# Designing an antibody Fv against a short-chain dehydrogenase

The target is a short-chain dehydrogenase from Bacteroidota, possibly just one domain of it.

Target sequence: MKKTIFITGASTGMGKATAIFFQQKGWNVIPTMRNPDKETDLSQLENVILLPLDVTDPGMIKSAVTKAISIHSVDVVFNNAG

The site combines a hydrophobic helical surface (M14, A17, I20, F21, F22) with polar T18, Q24 and K25. Strands contribute V76 and F78, and loop residues include K2, K3, G26, W27 and D41.

Starting Fv: VH: QVQLQESGPGLVKPSETLSLTCTVSGFSVSGHRLHWVRQAPGKGLEWLGVILLLGVTVYNTPFTSRLTISVDTSKNQFSLKLSSVTAADTAVYYCARADYGGIAHWGQGTLVTVSS VL: EIVLTQSPDFQSVTPKEKVTITCRASQSVLSELHWYQQKPDQSPKLLIKHASTLMSGIPSRFSGSGSGTDFTLTINSLEAEDAATYYCQQDFMPPLTFGQGTKLEIK

Predicted complex (target, then binder):
Amino acid sequence: MKKTIFITGASTGMGKATAIFFQQKGWNVIPTMRNPDKETDLSQLENVILLPLDVTDPGMIKSAVTKAISIHSVDVVFNNAG
Amino acid sequence: QVQLQESGPGLVKPSETLSLTCTVSGFSVSGHRLHWVRQAPGKGLEWLGVILLLGVTVYNTPFTSRLTISVDTSKNQFSLKLSSVTAADTAVYYCARADYGGIAHWGQGTLVTVSS
Amino acid sequence: EIVLTQSPDFQSVTPKEKVTITCRASQSVLSELHWYQQKPDQSPKLLIKHASTLMSGIPSRFSGSGSGTDFTLTINSLEAEDAATYYCQQDFMPPLTFGQGTKLEIK
């Protein structure tokens, strides 16, 4: 079964690099960021599903986690944003 | 068939920039995880960094300020530049390609000696 | 950084005997652990990927096992050409790291 990683703060820097690294290893990747509509590189990749997340907003945290679990069994959480 | 070959100067003076090129055949550089790994004489393997899809790079922590890995898609090559070298940078340098798991394809390696 | 510690550092072995090399990770790498063989003056050669998947062309006397933090490479009946240095390597999370190596020699 294909493994899944959930990543916070994935629009730039190490978060984005981690998303690409895992995607190229054949994982499902759920990168999260404040404004996923602005992300054009990651959205083109297979097995990548972007979700909006502002880590300072508890309601968005709950929504993002709930959505991620509904899509895949999440094997790894990479908490990069905080 | 997948092939990688390192080229560049074998001797570099201290404080200067070590510059190597990896020429590949049998695949395009633009779609793969491409690594540089080195091995000091009599020592183990040391991962330097990788260039990923979309040109994104990740470098090993000690090298983040000195290392640049880049791709030239028109020449089907990728390269390494390591600035401010010292004798500690004397090693065999390998270019390599990872498949889904592990680094399955390696160049033959090129010895670079840092000496006055 | 994930540190990989191999054991032993060096082993002198009689042909046909079973050899076991271990690799312990400082934190879980799931199954993202790979084994390489390197003979003198040669490039490393990937033997086993994802802890236990034998690469094409590698003799069946080689096998790998483990997950999480504890991994083993086994050579079931050592041949003379197996004299080499063996490395484990993780690509679970950057920075990628190698074990320090295990050198096997023939008695």
């Amino acid at each position: 079964m294909k493994k899944t990683i959930f990543i916070t703060g994935a629009s730039t820097g190490m978060g984005k690099a981690t998303a690409i690294f895992f995607q190229q290893k054949g994982w499902n990747v759920i990168p999260t960021m404040r404004n996923p509509d602005k992300e054009t590189d990651l959205s083109q990749l297979e097995n990548v599903i972007l979700l909006p997340l502002d880590v300072t907003d508890p309601g968005m945290i709950k929504s993002a986690v709930t959505k991620a679990i509904s899509i895949h069994s999440v094997d790894v959480v990479f908490n990069n944003a905080g | 068939q997948v092939q990688l070959q390192e080229s560049g100067p074998g001797l570099v003076k201290p404080s200067e920039t070590l510059s190597l090129t990896c020429t590949v055949s049998g695949f395009s550089v633009s779609g793969h995880r491409l690594h540089w790994v080195r091995q000091a004489p009599g020592k183990g393997l040391e991962w330097l960094g990788v260039i990923l899809l979309l040109g994104v790079t990740v470098y090993n922590t000690p090298f983040t300020s000195r290392l640049t890995i880049s791709v030239d898609t028109s020449k089907n090559q990728f390269s390494l530049k390591l600035s401010s070298v010292t004798a500690a940078d004397t090693a065999v340098y390998y270019c390599a390609r990872a498949d889904y798991g592990g680094i399955a394809h390696w160049g033959q390696g090129t010895l670079v000696t840092v000496s006055s | 950084e994930i540190v990989l510690t191999q054991s032993p550092d060096f082993q002198s072995v009689t042909p046909k005997e079973k050899v076991t090399i271990t690799c312990r990770a400082s934190q879980s790498v799931l199954s993202e652990l790979h084994w390489y063989q390197q003979k003198p003056d040669q490039s490393p050669k990937l033997l086993i990927k994802h802890a236990s998947t034998l690469m094409s062309g590698i003799p069946s006397r080689f096998s790998g096992s483990g997950s999480g933090t504890d991994f083993t490479l086994t050579i079931n009946s050592l041949e003379a050409e197996d004299a080499a240095t063996y490395y484990c390597q993780q690509d679970f999370m950057p920075p990628l790291t190698f074990g320090q190596g295990t050198k096997l020699e023939i008695k």

Binder residues carry H: or L: for the heavy or light chain, while target residues have no prefix. Numbering runs sequentially along each chain. All structures and binding changes here are computational predictions, not experimental observations. Each mutant is built on, and compared with, the best design so far: the incumbent.

## Mutant 1: H:L53->H

In CDR-H2, H:L53 rests against Q24 and makes a backbone hydrogen bond to it. Histidine is predicted to be very damaging. The mutant cannot be placed reliably on the target, so its contacts are unknown, but a polar ring may fit here less well than an aliphatic chain.

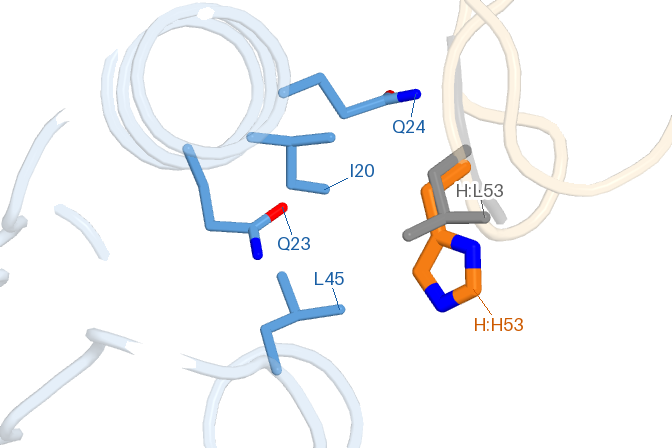
H:L53->H near I20, Q23, Q24 and L45, with the old side chain gray, the new one orange and target residues blue. Dashes in these pictures mark polar contacts in a single prediction; the text goes by what most predictions agree on, which may be fewer bonds.

## Mutant 2: L:L96->E

L:L96, in CDR-L3, lies against F21. Glutamate is predicted to strengthen binding, and this mutant becomes the incumbent. L:E96 only grazes F21, while L:S31 gains a hydrogen bond to K3. Any benefit may therefore come from a shift elsewhere in the interface.

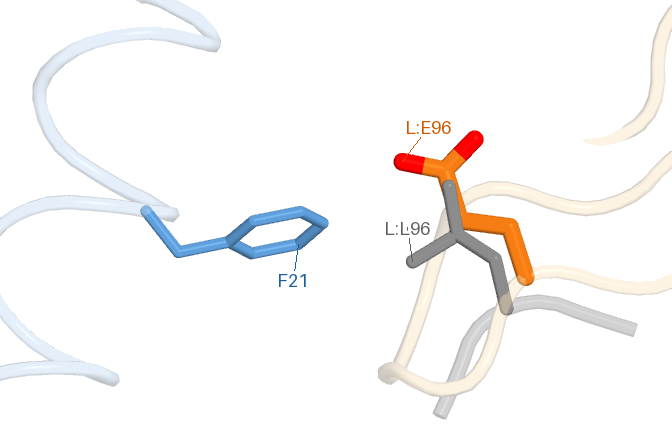
L:L96->E beside F21.

## Mutant 3: L:S31->D + L:F92->L + L:P94->W

L:S31 in CDR-L1 hydrogen-bonds to K3. In CDR-L3, L:F92 touches F22 and V76, and L:P94 touches F21. The mutant is far inferior by the score and is dropped. No dependable binding geometry emerges, and this result alone cannot apportion blame.

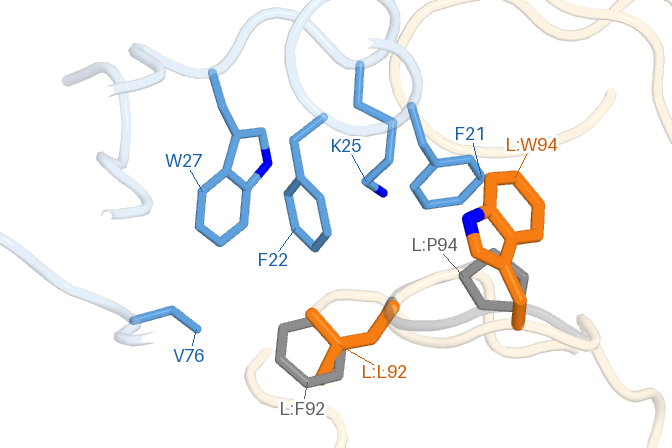
L:F92->L and L:P94->W overlaid on the incumbent's pose, near F21, F22, K25, W27 and V76.

## Mutant 4: H:R33->I + H:L54->K + L:F92->L

H:R33 in CDR-H1 leans on Q24 and K25, H:L54 in CDR-H2 on D41, and L:F92 on F22 and V76. The combination is expected to be a much weaker binder, so the incumbent stays. Lysine could in principle pair with D41, but the modelled complex is too uncertain to show it.

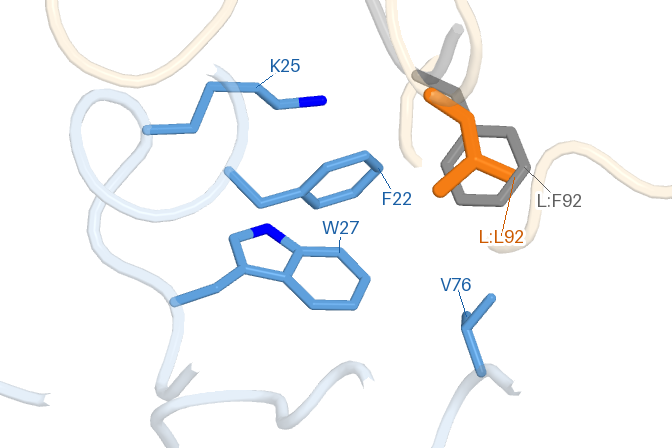
L:F92->L among F22, K25, W27 and V76.

## Mutant 5: H:R33->L + H:Y100->D + L:E32->F

H:R33 contacts Q24 and K25, and H:Y100 in CDR-H3 contacts K25 and G26. L:E32 in CDR-L1 forms salt bridges with K3 and K25 and touches W27. Replacing them is predicted to be very harmful, and none is kept. The mutant's placement is unresolved. Removing the carboxylate that pairs with both lysines is a plausible cause, though not an isolated one.

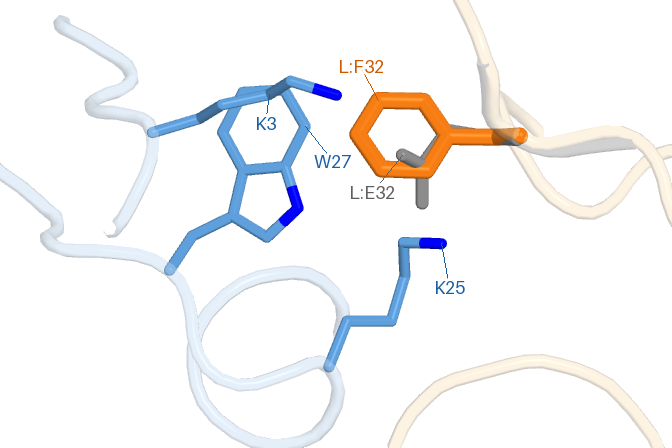
L:E32->F overlaid on the incumbent's pose, with K3, K25 and W27.

## Mutant 6: H:R33->I

Here H:R33, which lies along Q24 and K25, changes alone. Isoleucine is predicted to be tolerated, about level with the incumbent, which remains. H:I33 touches F21 and Q24, so a hydrophobic contact may offset the one lost with K25. By itself, this change does not account for mutant 4.

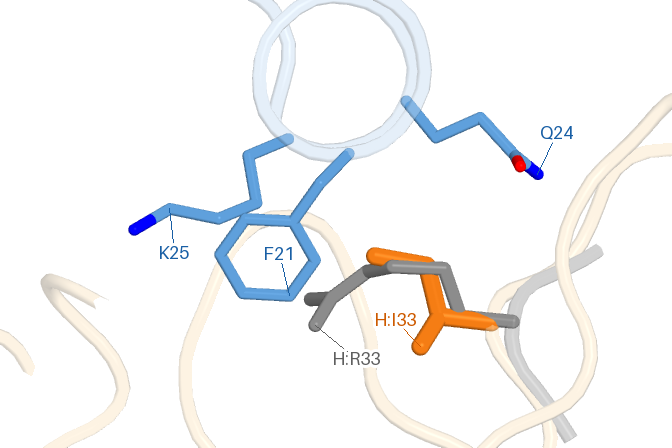
H:R33->I with F21, Q24 and K25.

## Mutant 7: H:L53->I + H:Y100->Q + L:F92->Q

H:L53 engages Q24, H:Y100 meets K25 and G26, and L:F92 covers F22 and V76. The set is predicted to weaken binding and is not adopted. H:I53 keeps its Q24 interactions and adds I20 and L45, while H:Q100 retains tyrosine's partners. L:Q92 keeps F22 but loses V76. A polar amide on this hydrophobic patch may be the cost, although the other changes could contribute.

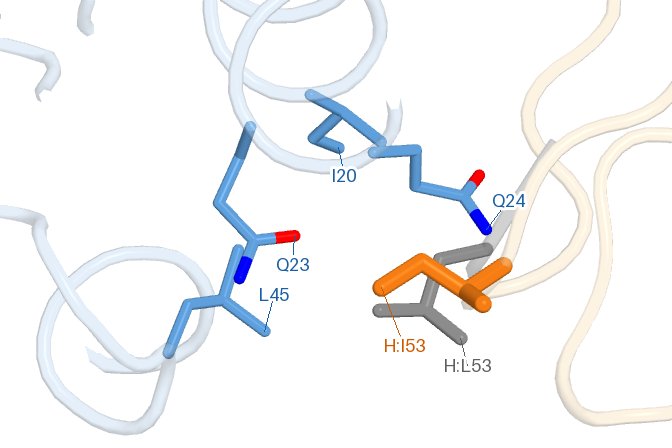
H:L53->I amid I20, Q23, Q24 and L45.

## Mutant 8: L:P94->W

L:P94 sits against F21. Tryptophan alone is predicted to be severely damaging, leaving the incumbent in place. There is no trustworthy complex to inspect. Perhaps the large indole cannot be accommodated among the present binder side chains.

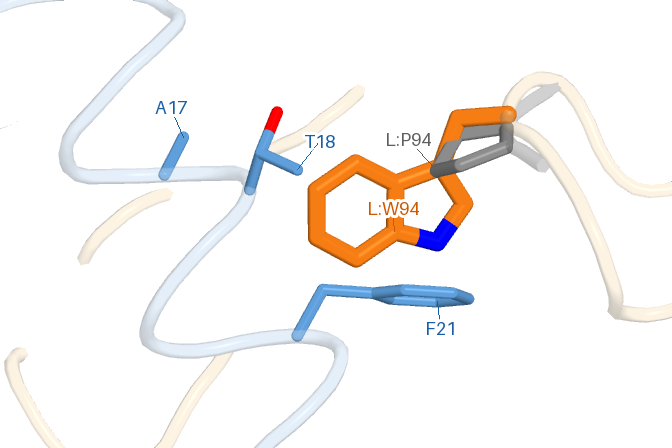
L:P94->W overlaid on the incumbent's pose, near A17, T18 and F21.

## Mutant 9: H:R33->I + L:S31->D + L:P94->W

H:R33 touches Q24 and K25, L:S31 hydrogen-bonds to K3, and L:P94 meets F21. Together the changes are predicted to be advantageous, and all three pass into the new incumbent.

H:I33 contacts F21 and Q24, and L:D31 forms a salt bridge with K3. L:W94 lies across M14 and F21 and hydrogen-bonds to T18. Elsewhere, H:L52 gains A17 and H:V58 gains M14, while H:Y100 loses G26 and L:M93 loses F22 and F78.

Compare mutants 3 and 8, which carry the same tryptophan but retain H:R33. Since H:I33 and L:W94 both reach F21, the smaller isoleucine may make room for the indole. That is an inference, but the tryptophan's predicted effect clearly depends on context.

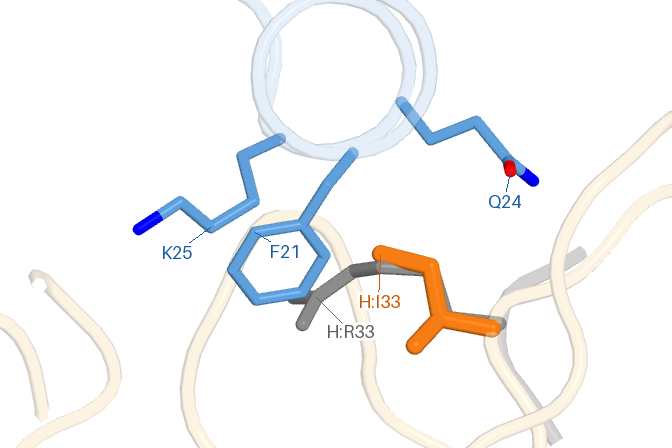
H:R33->I next to F21, Q24 and K25.

## Mutant 10: H:L52->Y

H:L52 in CDR-H2 nestles against A17, I20 and F21. With tyrosine, the design is far inferior by the score and is discarded. Its orientation on the target is uncertain, but the ring may be too bulky for this spot on the helix.

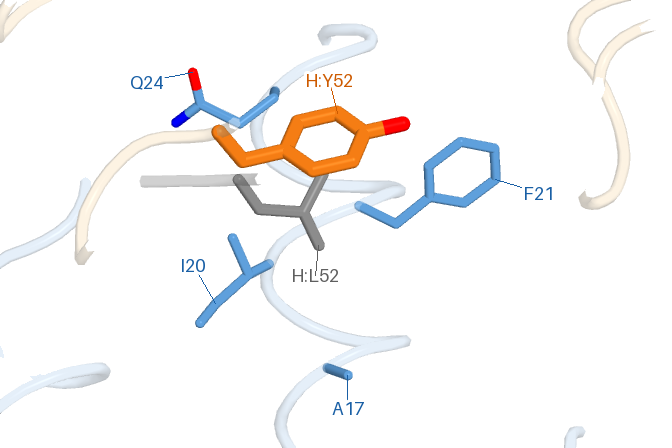
H:L52->Y facing A17, I20, F21 and Q24.

## Mutant 11: H:L54->K + L:M55->E + L:F92->L

H:L54 touches D41, and L:F92 touches F22 and V76. L:M55 in CDR-L2 has no consistent target partner. These changes are predicted to weaken binding greatly, so the incumbent stands. No reliable contacts are available to explain why. Mutant 4 shares H:L54->K + L:F92->L, which casts suspicion on that pair without separating its members.

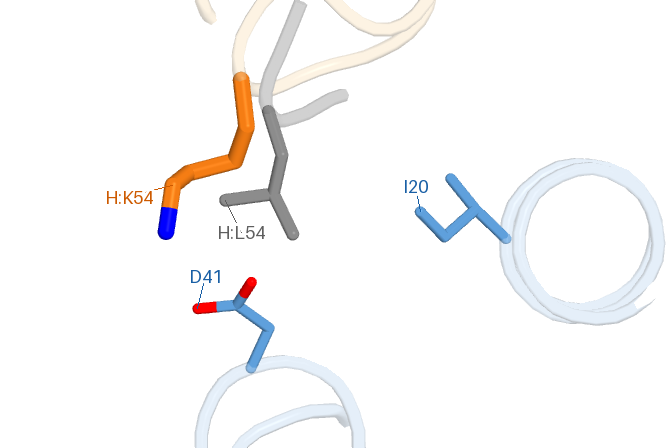
H:L54->K overlaid on the incumbent's pose, beside I20 and D41.

## Mutant 12: H:Y100->R + L:F92->L + L:E96->L

H:Y100 rests on K25 and L:F92 on F22 and V76, while L:E96 scarcely reaches F21. This mutant is expected to be a stronger binder and takes over as the incumbent.

The restored L:L96 sits against F21 again, and L:L92 contacts F22 and W27. H:R100 keeps K25 but brings its positive charge near K2. L:E32 gains packing against K3, and H:L52 loses A17. Better hydrophobic fit may outweigh the repulsion, though no single change can be credited. Because L:L92 is acceptable here, H:L54->K becomes the likelier culprit in mutants 4 and 11.

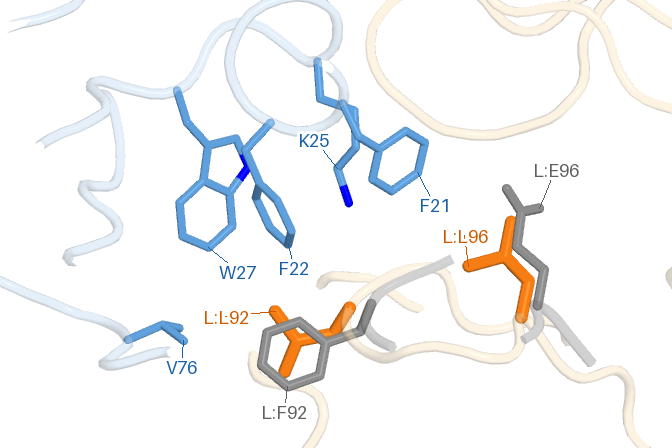
L:F92->L and L:E96->L with F21, F22, K25, W27 and V76.

## Mutant 13: H:H32->T + H:V56->I + H:R100->K

H:H32 in CDR-H1 just brushes Q24, H:V56 in CDR-H2 contacts A17 and I20, and H:R100 touches K25 near K2. The changes are predicted to be harmless but bring no clear gain, and are not kept. H:T32 remains marginal, H:I56 adds K16, and H:K100 touches K25 and G26 without the close approach to K2. These positions seem to allow some latitude, unless opposing effects cancel.

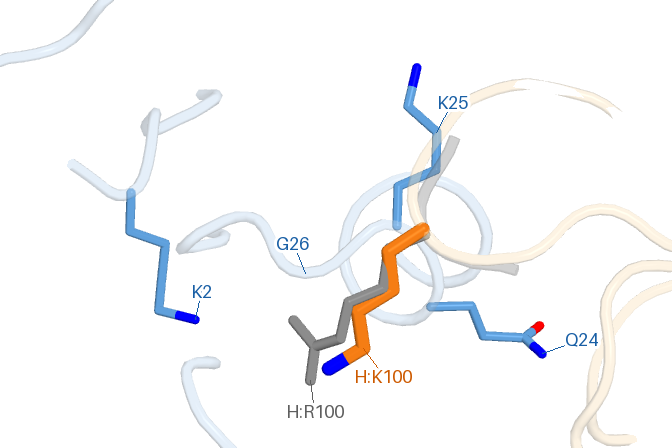
H:R100->K near K2, Q24, K25 and G26.

## Mutant 14: L:D31->P

L:D31 forms a salt bridge with K3. Proline is predicted to be harmful, so aspartate stays. L:P31 touches W27 instead, L:E32 loses both its packing and its salt bridge with K3, and L:L92 loses W27. The cost probably reflects lost charge pairing, perhaps compounded by proline reshaping the loop.

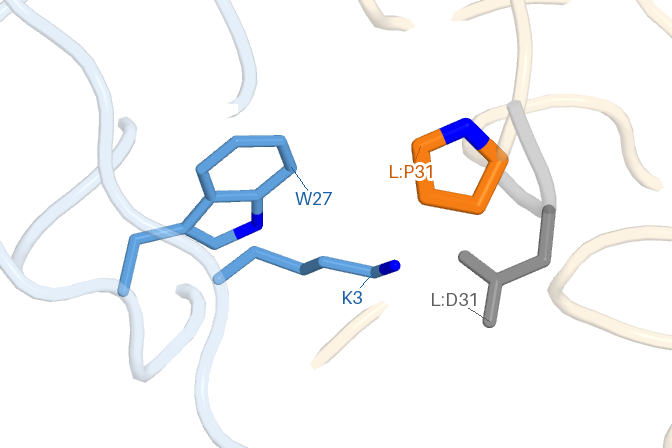
L:D31->P with K3 and W27.

## Mutant 15: H:I33->L + L:L30->A + L:D31->W

H:I33 contacts F21 and Q24, and L:D31 pairs with K3. L:L30 in CDR-L1 only skims K3, W27, D75 and V76. By the score this mutant is far inferior, and the incumbent holds.

H:L33 keeps the same partners, L:A30 makes no stable contact, and L:W31 lies against K3 without a salt bridge. L:E32 loses its packing against K3, while H:L52 regains A17. Poorer engagement of K3 would fit mutant 14, but the other changes may share responsibility.

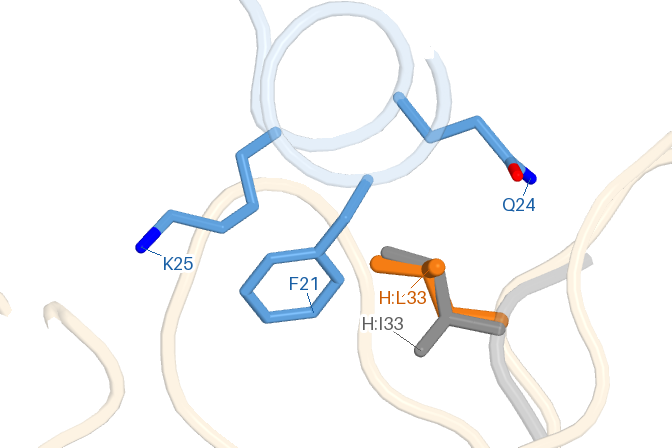
H:I33->L beside F21, Q24 and K25.

## The resulting design

Mutant 12 is the best overall: VH: QVQLQESGPGLVKPSETLSLTCTVSGFSVSGHILHWVRQAPGKGLEWLGVILLLGVTVYNTPFTSRLTISVDTSKNQFSLKLSSVTAADTAVYYCARADRGGIAHWGQGTLVTVSS VL: EIVLTQSPDFQSVTPKEKVTITCRASQSVLDELHWYQQKPDQSPKLLIKHASTLMSGIPSRFSGSGSGTDFTLTINSLEAEDAATYYCQQDLMWPLTFGQGTKLEIK

It differs from the start by H:R33->I + H:Y100->R + L:S31->D + L:F92->L + L:P94->W, with L:L96 back to its original identity. It is expected to be a far stronger binder than the starting Fv, and its interface is modelled with confidence.

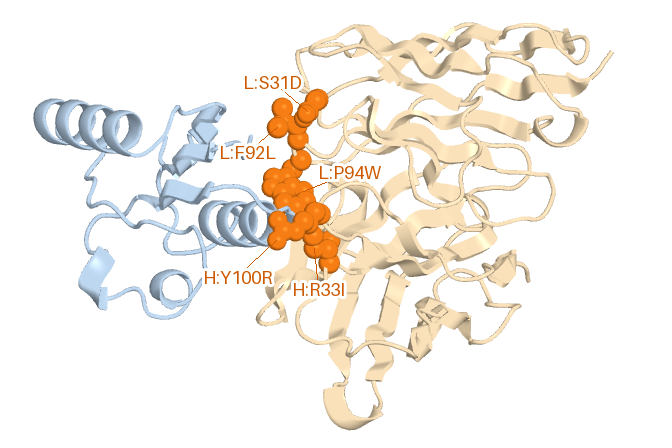
The final complex, with the target pale blue, the binder pale orange and side chains that differ from the start as orange spheres.

## What this target wants

The predictions favor hydrophobic cover for the helix. H:I33, H:L52, L:W94 and L:L96 surround F21, with H:V56 on A17 and I20, H:V58 on M14, and L:L92 on F22 and W27. L:W94 also reaches M14 and F78 and hydrogen-bonds to T18, but its predicted benefit appears only alongside H:I33 and L:D31.

They also favor acidic side chains facing the lysines: L:D31 for K3, L:D91 for K25, and L:E32 for both. Backbone hydrogen bonds link aliphatic H:L53 to Q24 and L:D91 to K25. H:R100 looks more replaceable, with lysine a plausible alternative.

Single changes argue against tyrosine at H:52, histidine at H:53, proline at L:31, and tryptophan at L:94 without its partners. With less certainty, combined changes argue against lysine at H:54, glutamine at L:92, and aromatic rings in place of the acids at L:31 and L:32.